The target was an SMI1 / KNR4 family protein from bacteria.

Target sequence: MNKYFIDCDLNNFWSDNEYAKKYQSAPVTYDLIEVVEKELGFKLPQSYIELMKTRNGGIPNKTFFATTEETIWGDRIAIEGIFGIGVDSSAFALCGNNGNHFWINEWGYPDFGVYICDTPSGGHDLIMLDYRKCGKNGEPEVAHVDQENDYKVTTIVKNFETFITGLTGD

Starting minibinder sequence: MSRKNRRRRRRLQFRLETIQERLQYRMKDNNEDYDEIMDMLEEMRKMLEDADDDDDFDEIEYLSFQIRKLILEYMRRRR

This is the structural model for those sequences.
């Protein structure tokens, strides 16, 4: 029995628009998770893995998250898509050409976590699994990182499951 | 072109292409904001074609920042 998202209806979580296919990787397997974690140097949250088993990357129908601290988005953040557990060079995947190392090496984002979502800004800000407090094998917090404000890190919520459960429409 | 400016070009090109594709799926309903953003993206494309020195890329990055502000304002108004 999956212990994640028990009180969350995921039946209509993913958008079916054609652009969302850019985020989608091949179905999750144990071997794929192992390869991706080895390349990243971080253990992925089990809630993220369980979500990716429903669709390995995509754009959710609900893309806002209300925050207690203000960001460039105001009192809530907006996301675009969720990067999948993948190595496909053509997809927005964690270990693809536009994945975690792309954001760190080409865009200068800090190298202490995993960039898990992009936003409508097209690279000016990202959502990160922040491993600084928990270490590479722990349960990371979810944070917003603002490139245009010296990569300011704003903690949004305590873990990935809470982030997903808290997404809202508008 | 310097190594720094080649990197700026790659980032700006990625941003341009990504935003254009997204706008086709997010805002394409005869919206004045859509039209304004698309016009600015076309200006950005033209500027990138000839960009070479720091001043060129400073100007394009300013335009990219203005495009980001419009997207943020649009997303806020959708409440």
């Amino acid at each position: 029995m999956n212990k994640y998202f028990i009180d969350c209806d995921l039946n209509n979580f993913w958008s079916d628009n054609e652009y969302a296919k850019k985020y989608q990787s091949a179905p999750v397997t144990y071997d794929l998770i192992e390869v991706v974690e080895k390349e990243l140097g971080f253990k992925l949250p089990q809630s993220y893995i369980e979500l990716m088993k429903t669709r390995n990357g995509g754009i959710p129908n609900k893309t806002f998250f209300a925050t207690t601290e203000e960001t460039i988005w105001g009192d809530r953040i907006a996301i675009e898509g969720i990067f999948g557990i993948g190595v496909d060079s053509s997809a927005f995947a964690l270990c693809g050409n536009n994945g975690n190392h792309f954001w760190i090496n080409e865009w200068g984002y800090p190298d202490f976590g995993v960039y898990i979502c992009d936003t409508p800004s097209g690279g000016h800000d990202l959502i990160m699994l922040d491993y600084r407090k928990c270490g590479k094998n722990g349960e990371p917090e979810v944070a917003h990182v603002d490139q245009e404000n010296d990569y300011k890190v704003t903690t949004i919520v305590k873990n990935f499951e809470t982030f997903i459960t808290g997404l809202t429409g508008d | 072109m310097s190594r720094k400016n080649r990197r700026r070009r790659r980032r700006l090109q990625f941003r341009l292409e990504t935003i254009q594709e997204r706008l086709q799926y997010r805002m394409k309903d005869n919206n004045e904001d859509y039209d304004e953003i698309m016009d600015m993206l076309e200006e950005m494309r033209k500027m990138l074609e000839d960009a070479d020195d720091d001043d060129d890329f400073d100007e394009i990055e300013y335009l990219s920042f203005q495009i980001r502000k419009l997207i943020l304002e649009y997303m806020r108004r959708r409440r």

All structures and changes in binding described here came from prediction, not measurement.

## Candidate 1

Binder Phe14 to Leu in helix 1 and Arg78 to Met in helix 3 were together predicted to impair binding severely. Phe14 had rested against target Phe92, Asn98, Phe102, Trp103 and Trp107, and Arg78 against target Asp170. The candidate could not be placed reliably, leaving its contacts unknown. Leucine may have been too small for that largely aromatic patch, though neither substitution was tested alone.

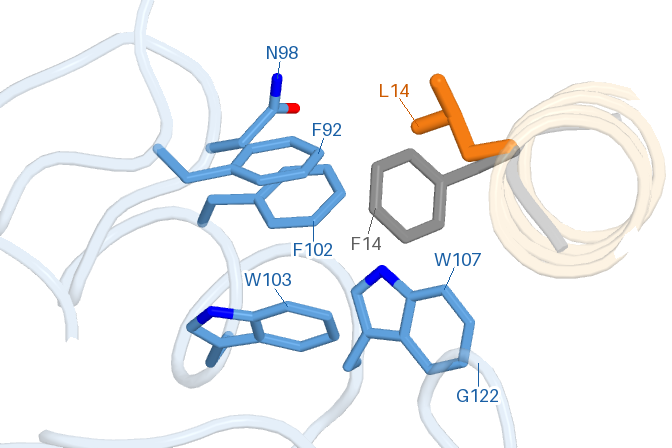
Phe14 to Leu, laid onto the earlier design's pose, with the old side chain gray, the new one orange, and target residues including Phe102, Trp103 and Trp107 blue. Dashes in these pictures mark polar contacts in a single prediction; the text counts only contacts that most of the models share.

## Candidate 2

Binder Glu21 to Pro, in helix 1, left predicted binding about the same and was not kept. Proline still touched target Tyr19 but could not form glutamate's salt bridge with target Lys22, suggesting that this charge pair contributed little.

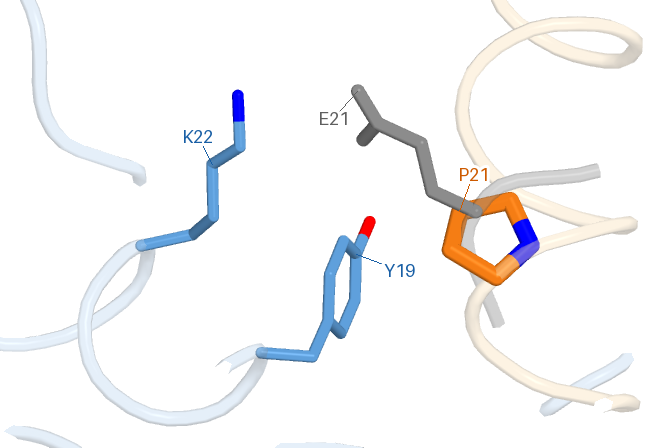
Glu21 to Pro beside target Tyr19 and Lys22.

## Candidate 3

The predicted effect of binder Ser64 to Gln, in helix 3, was negative. Both side chains hydrogen bonded to target His124, and glutamine also lay against it, so the contacts did not explain the decline. The longer side chain may have been harder to accommodate where serine already reached its partner.

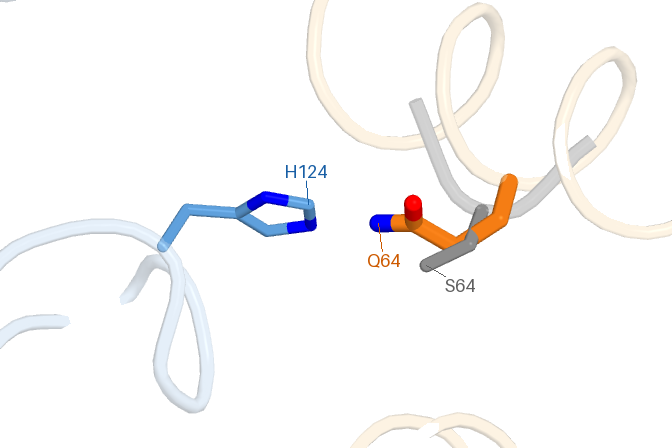
Ser64 to Gln beside target His124.

## Candidate 4

With Glu21 to Arg in helix 1 and Arg68 to Lys in helix 3, the binder was far inferior by the score. Glu21 had paired with target Lys22, while Arg68 had formed a salt bridge with target Asp146 and touched target Ser121, His124 and Glu148. No dependable model of the new complex emerged. Repulsion between Arg21 and target Lys22 was one possible cause, and the loss of arginine's broad guanidinium group at position 68 was another.

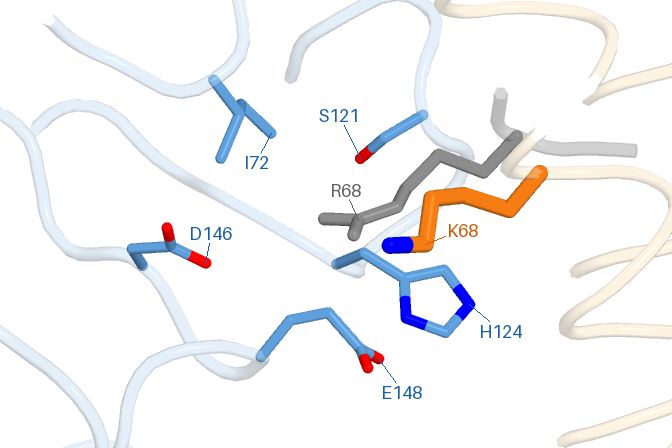
Arg68 to Lys among target Ser121, His124, Asp146 and Glu148.

## Candidate 5

Binder Phe14 to Leu was paired with Arg76 to Glu in helix 3, and the predicted effect was strongly negative. Phe14 had occupied the aromatic patch, and binder Arg76 had hydrogen bonded to the backbone of target Ile72. The new arrangement was too uncertain to read. Leu14, shared with candidate 1, was the likelier cause. The starting design remained the running best.

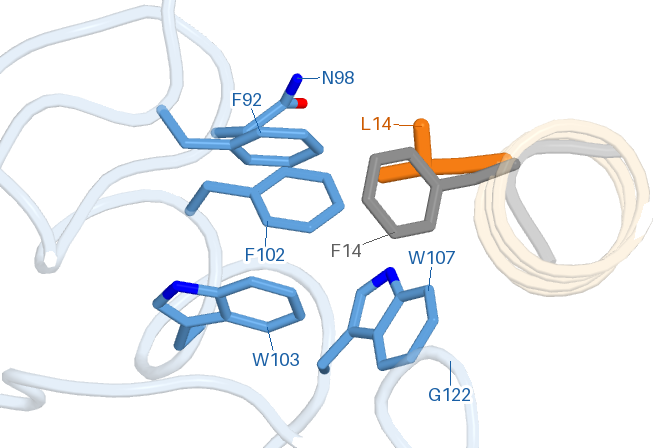
Phe14 to Leu near target Phe92, Phe102, Trp103 and Trp107.

## Candidate 6

Binder Arg76 to Asn was predicted to improve binding, and this candidate became the running best. The hydrogen bond to the backbone of target Ile72 gave way to one with the target's own Arg76. A neutral amide plausibly suited that positively charged neighbor better than another arginine did. Elsewhere, binder Arg11, Phe65 and Arg68 gained contact with target Glu106, Glu148 and Ile72, respectively, while binder Phe14 lost touch with target Asn98.

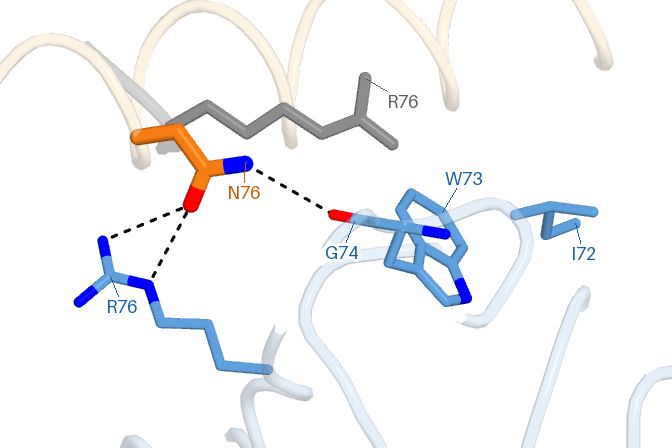
Binder Arg76 to Asn beside target Ile72, Trp73 and Arg76.

## Candidate 7

Binder Glu21 to Gln and Arg22 to Leu, adjacent in helix 1, were far inferior to the running best by the score. Arg22 had hydrogen bonded to target Tyr19, Tyr23 and the Thr119 backbone, paired with target Asp118, and lain against target Tyr19 and Glu80. Leu22 touched only target Pro120. Gln21 held target Lys22 by a hydrogen bond in place of the salt bridge, and binder Ser64 lost its bond to target His124. A short, branched side chain may have fitted position 22 poorly, although the two substitutions were not separated.

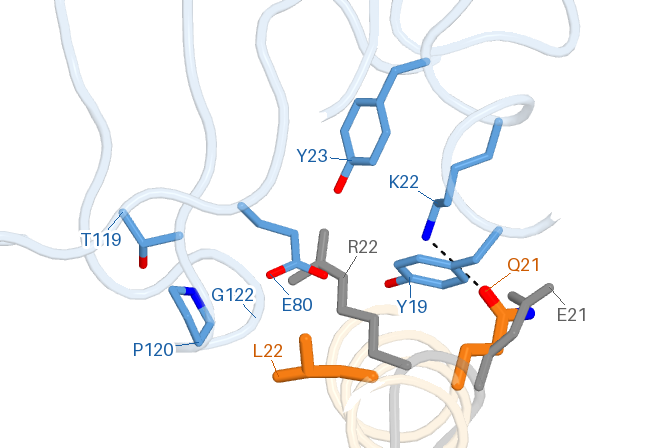
Arg22 to Leu and Glu21 to Gln near target Tyr19, Lys22, Tyr23, Glu80 and Pro120.

## Candidate 8

Combining binder Phe14 to Leu with Leu72 to Tyr, in helix 3, was predicted to impair binding greatly. Leu14 still met target Phe102 and Trp107 but no longer reached target Phe92 or Trp103. Tyr72 retained contact with target Trp73 and added target Ile72. The reduced reach of Leu14 supported the idea that it underfilled the aromatic patch, though a cost from the bulky tyrosine could not be excluded.

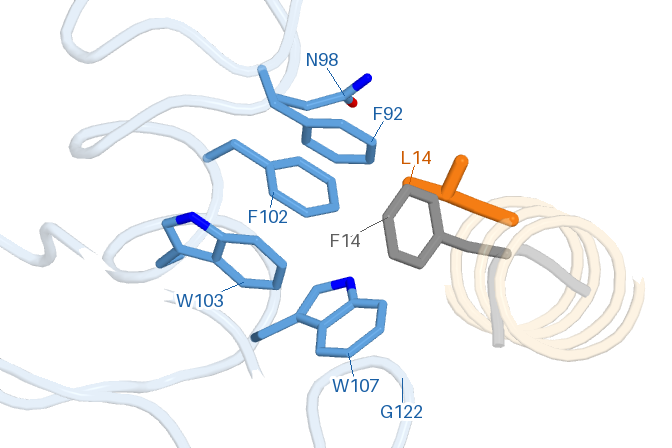
Phe14 to Leu with target Phe92, Phe102, Trp103 and Trp107.

## Candidate 9

Binder Arg22 to Gln was about level with the running best by the score and was not adopted. Glutamine preserved the hydrogen bonds to target Tyr19 and Tyr23 and the packing against target Tyr19 and Glu80. It gave up the salt bridge with target Asp118 and the bond to the target Thr119 backbone. A positive charge therefore seemed unnecessary here, despite the acidic surroundings.

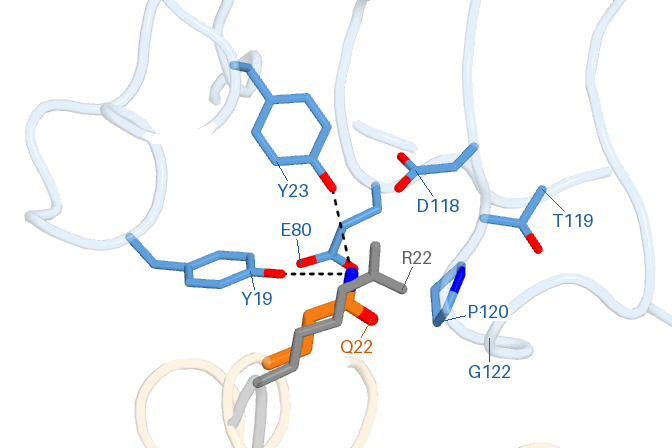
Arg22 to Gln among target Tyr19, Tyr23, Glu80, Asp118 and Thr119.

## Candidate 10

For binder Phe14 to Trp with Leu72 to Ile, the predicted effect was positive, and both joined Asn76 in the running best. Trp14 stayed against target Phe102, Trp103 and Trp107, exchanged target Phe92 for Gly122, and hydrogen bonded to target Asn98. Binder Ile72 kept target Trp73 and also reached the target's Ile72. The indole's larger surface and NH donor may have suited an aromatic patch with a polar edge, but the added hydrophobic contact at position 72 could also have contributed.

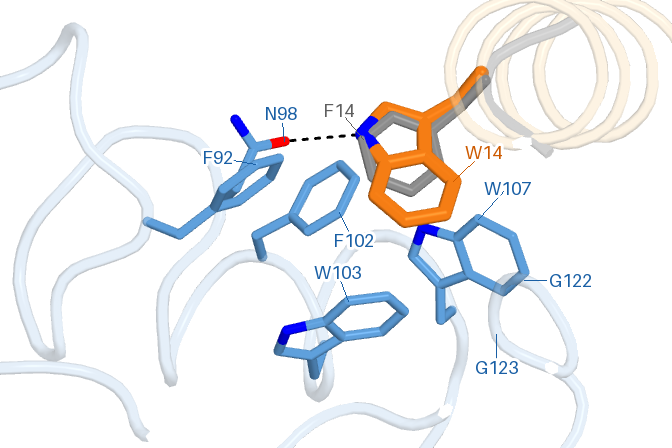
Phe14 to Trp among target Asn98, Phe102, Trp103, Trp107 and Gly122.

## Candidate 11

Binder Trp14 to Phe and Arg22 to Leu gave a candidate that was inferior by the score. Phe14 returned to target Phe92 but lost the hydrogen bond to target Asn98 and the contact with target Gly122. Leu22 lay against target Glu80 and Pro120 with none of arginine's polar bonds. Binder Asn76 also released target Arg76. Either substitution could have caused the decline.

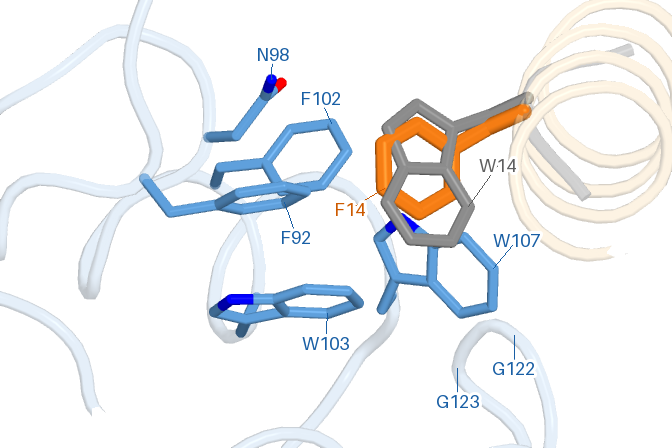
Trp14 to Phe near target Phe92, Asn98, Trp103 and Trp107.

## Candidate 12

The predicted effect of binder Arg7 to Gln, early in helix 1, was neutral, and the running best stood. Arginine had leaned on target Glu106, whereas glutamine hydrogen bonded to that residue's backbone. The two interactions appeared to be of similar worth.

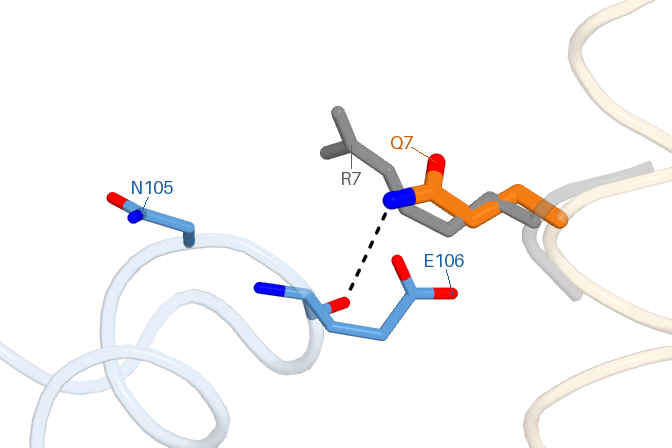
Arg7 to Gln beside target Asn105 and Glu106.

## Candidate 13

Binder Arg11 to Leu, in helix 1, made little difference to predicted binding and was set aside. Leucine touched target Glu106 and Trp107, as arginine had, suggesting that this position mainly supplied aliphatic surface. Binder Arg7 also gained a salt bridge with target Glu106, which may have made up for the charge removed nearby.

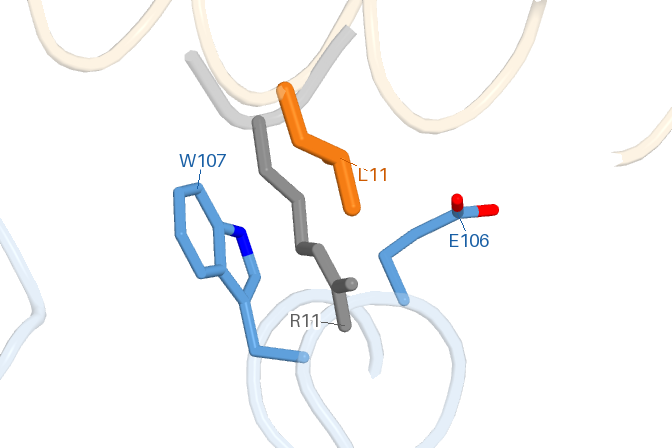
Arg11 to Leu beside target Glu106 and Trp107.

## Candidate 14

With Arg15 to Tyr in helix 1, the binder was roughly equal by the score, and arginine was retained. Arg15 had hydrogen bonded to target His124, Gln147 and the Gly122 backbone while resting on target Trp107 and His124. Tyrosine lost those bonds but lay against target Trp107, Gly122 and His124. Packing by its flat ring may have compensated for the missing polar interactions.

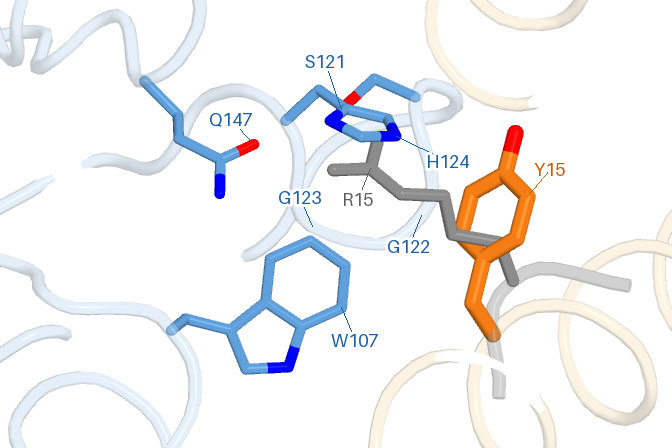
Arg15 to Tyr among target Trp107, Gly122, His124 and Gln147.

## Candidate 15

Binder Trp14 to Phe, together with Ile71 to Val in helix 3, was predicted to impair binding. Phe14 again lacked the hydrogen bond to target Asn98 and the contact with target Gly122. Val71 settled against target Pro120, which isoleucine had only grazed, while binder Met75 and Asn76 lost their contacts with target Phe64 and Arg76, respectively. Taken with candidate 11, this pointed toward a preference for tryptophan at position 14, although each reversal carried a second substitution.

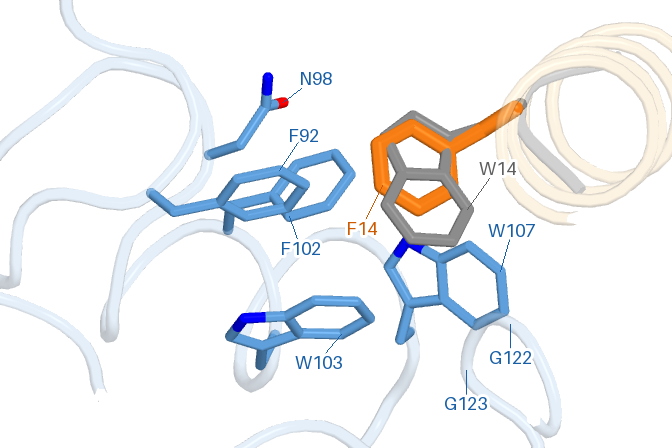
Trp14 to Phe with target Asn98, Phe102, Trp103, Trp107 and Gly122.

## Candidate 16

Binder Arg7 to Gln and Tyr25 to Phe, both in helix 1, had no clear predicted effect and were not carried forward. Gln7 again bonded to the backbone of target Glu106. Without the hydroxyl, Phe25 lost the hydrogen bond to target Glu80, but its ring stayed on target Tyr19 and touched target Glu18 instead of Asn17. Since Gln7 alone had been neutral, the hydroxyl appeared dispensable.

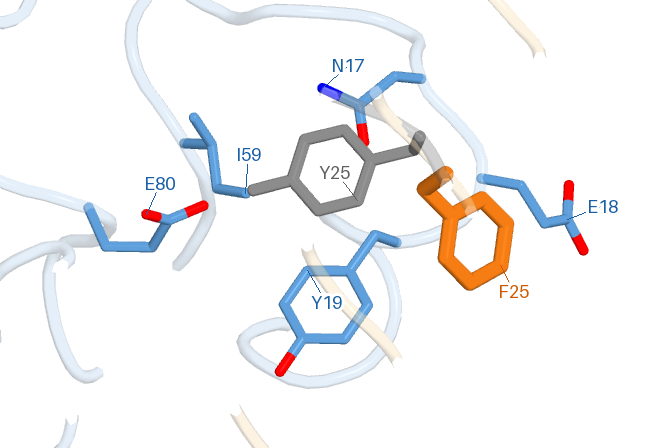
Tyr25 to Phe near target Asn17, Glu18, Tyr19 and Glu80.

## Candidate 17

Binder Arg22 to Met with Met75 to Phe, in helix 3, roughly matched the running best by the score and did not replace it. Met22 touched target Glu80 and Pro120 and made none of arginine's polar bonds. Phe75 kept methionine's contacts with target Phe64, Trp73 and Pro120, added target Ala78, and hydrogen bonded through its backbone to target Arg76. Flexible, unbranched methionine may have fitted position 22 more easily than leucine, or Phe75 may have offset a loss.

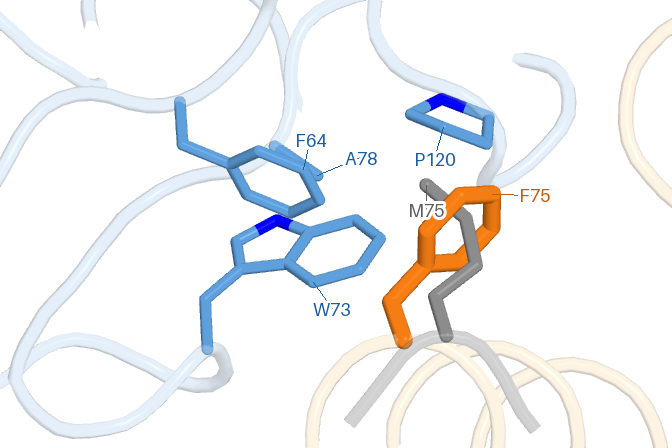
Met75 to Phe among target Phe64, Trp73, Ala78 and Pro120.

## Candidate 18

On its own, binder Met75 to Phe was predicted neither to improve nor to impair binding appreciably, so methionine stayed. Phe75 again added target Ala78 and the backbone bond to target Arg76. Binder Arg26 gained hydrogen bonds to target Thr63 and the Ile79 backbone, while binder Arg68 lost target Ser121 and binder Asn76 lost target Arg76. Gains and losses may have balanced. This made it less likely that Phe75 had masked a large penalty from Met22.

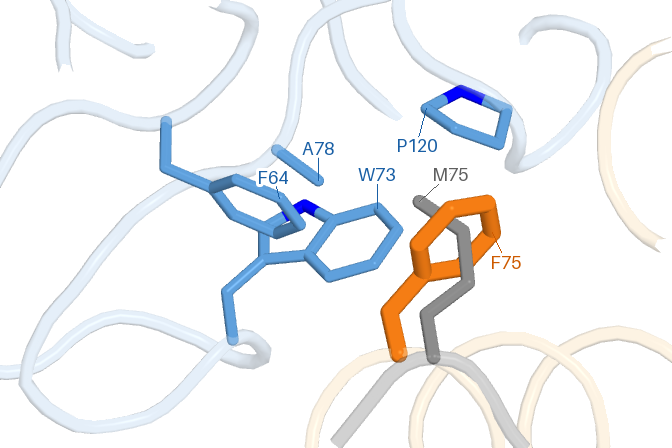
Met75 to Phe beside target Phe64, Trp73, Ala78 and Pro120.

## The overall best and what the target favored

Candidate 10 was the overall best, carrying Phe14 to Trp, Leu72 to Ile and Arg76 to Asn. It was far superior to the starting design by the score, and its interface was predicted with confidence.

Final sequence: MSRKNRRRRRRLQWRLETIQERLQYRMKDNNEDYDEIMDMLEEMRKMLEDADDDDDFDEIEYLSFQIRKLIIEYMNRRR

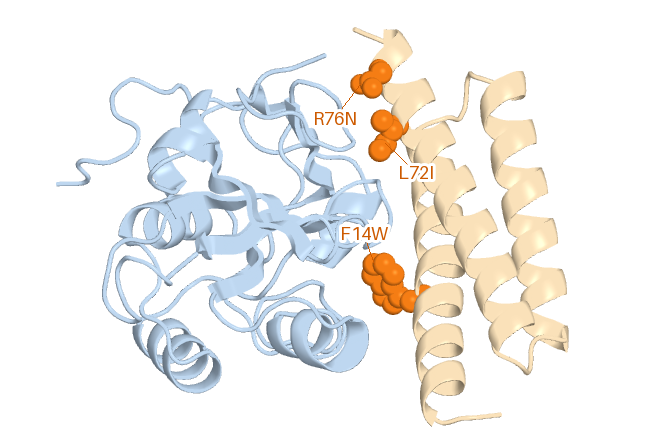
The whole final complex, with the target pale blue, the binder pale orange, and side chains that differ from the start as orange spheres.

On helix 1, the predictions favored a large aromatic residue at binder position 14, apparently tryptophan above phenylalanine, to cover target Phe102, Trp103 and Trp107 and bond to target Asn98. On helix 3, they favored hydrophobic side chains around target Trp73, with isoleucine at binder position 72 and methionine or phenylalanine at 75. Neutral asparagine was preferred to arginine at binder position 76, facing target Arg76, and was the only gain traced to a single substitution. Small, polar serine suited binder position 64 beside target His124.

Several charged binder positions were more tolerant in the predictions than their contacts suggested. Position 7 accepted glutamine, 11 leucine, 15 tyrosine and 21 proline, while position 22 accepted the unbranched side chains of arginine, glutamine and methionine.

The predictions argued against glutamine at binder position 64 and, most consistently, against leucine at 14, which accompanied a large decline in every pairing. Leucine at 22, tyrosine at 72, and Arg21 together with Lys68 also appeared only in inferior candidates, so they were best avoided, although their individual costs were never isolated.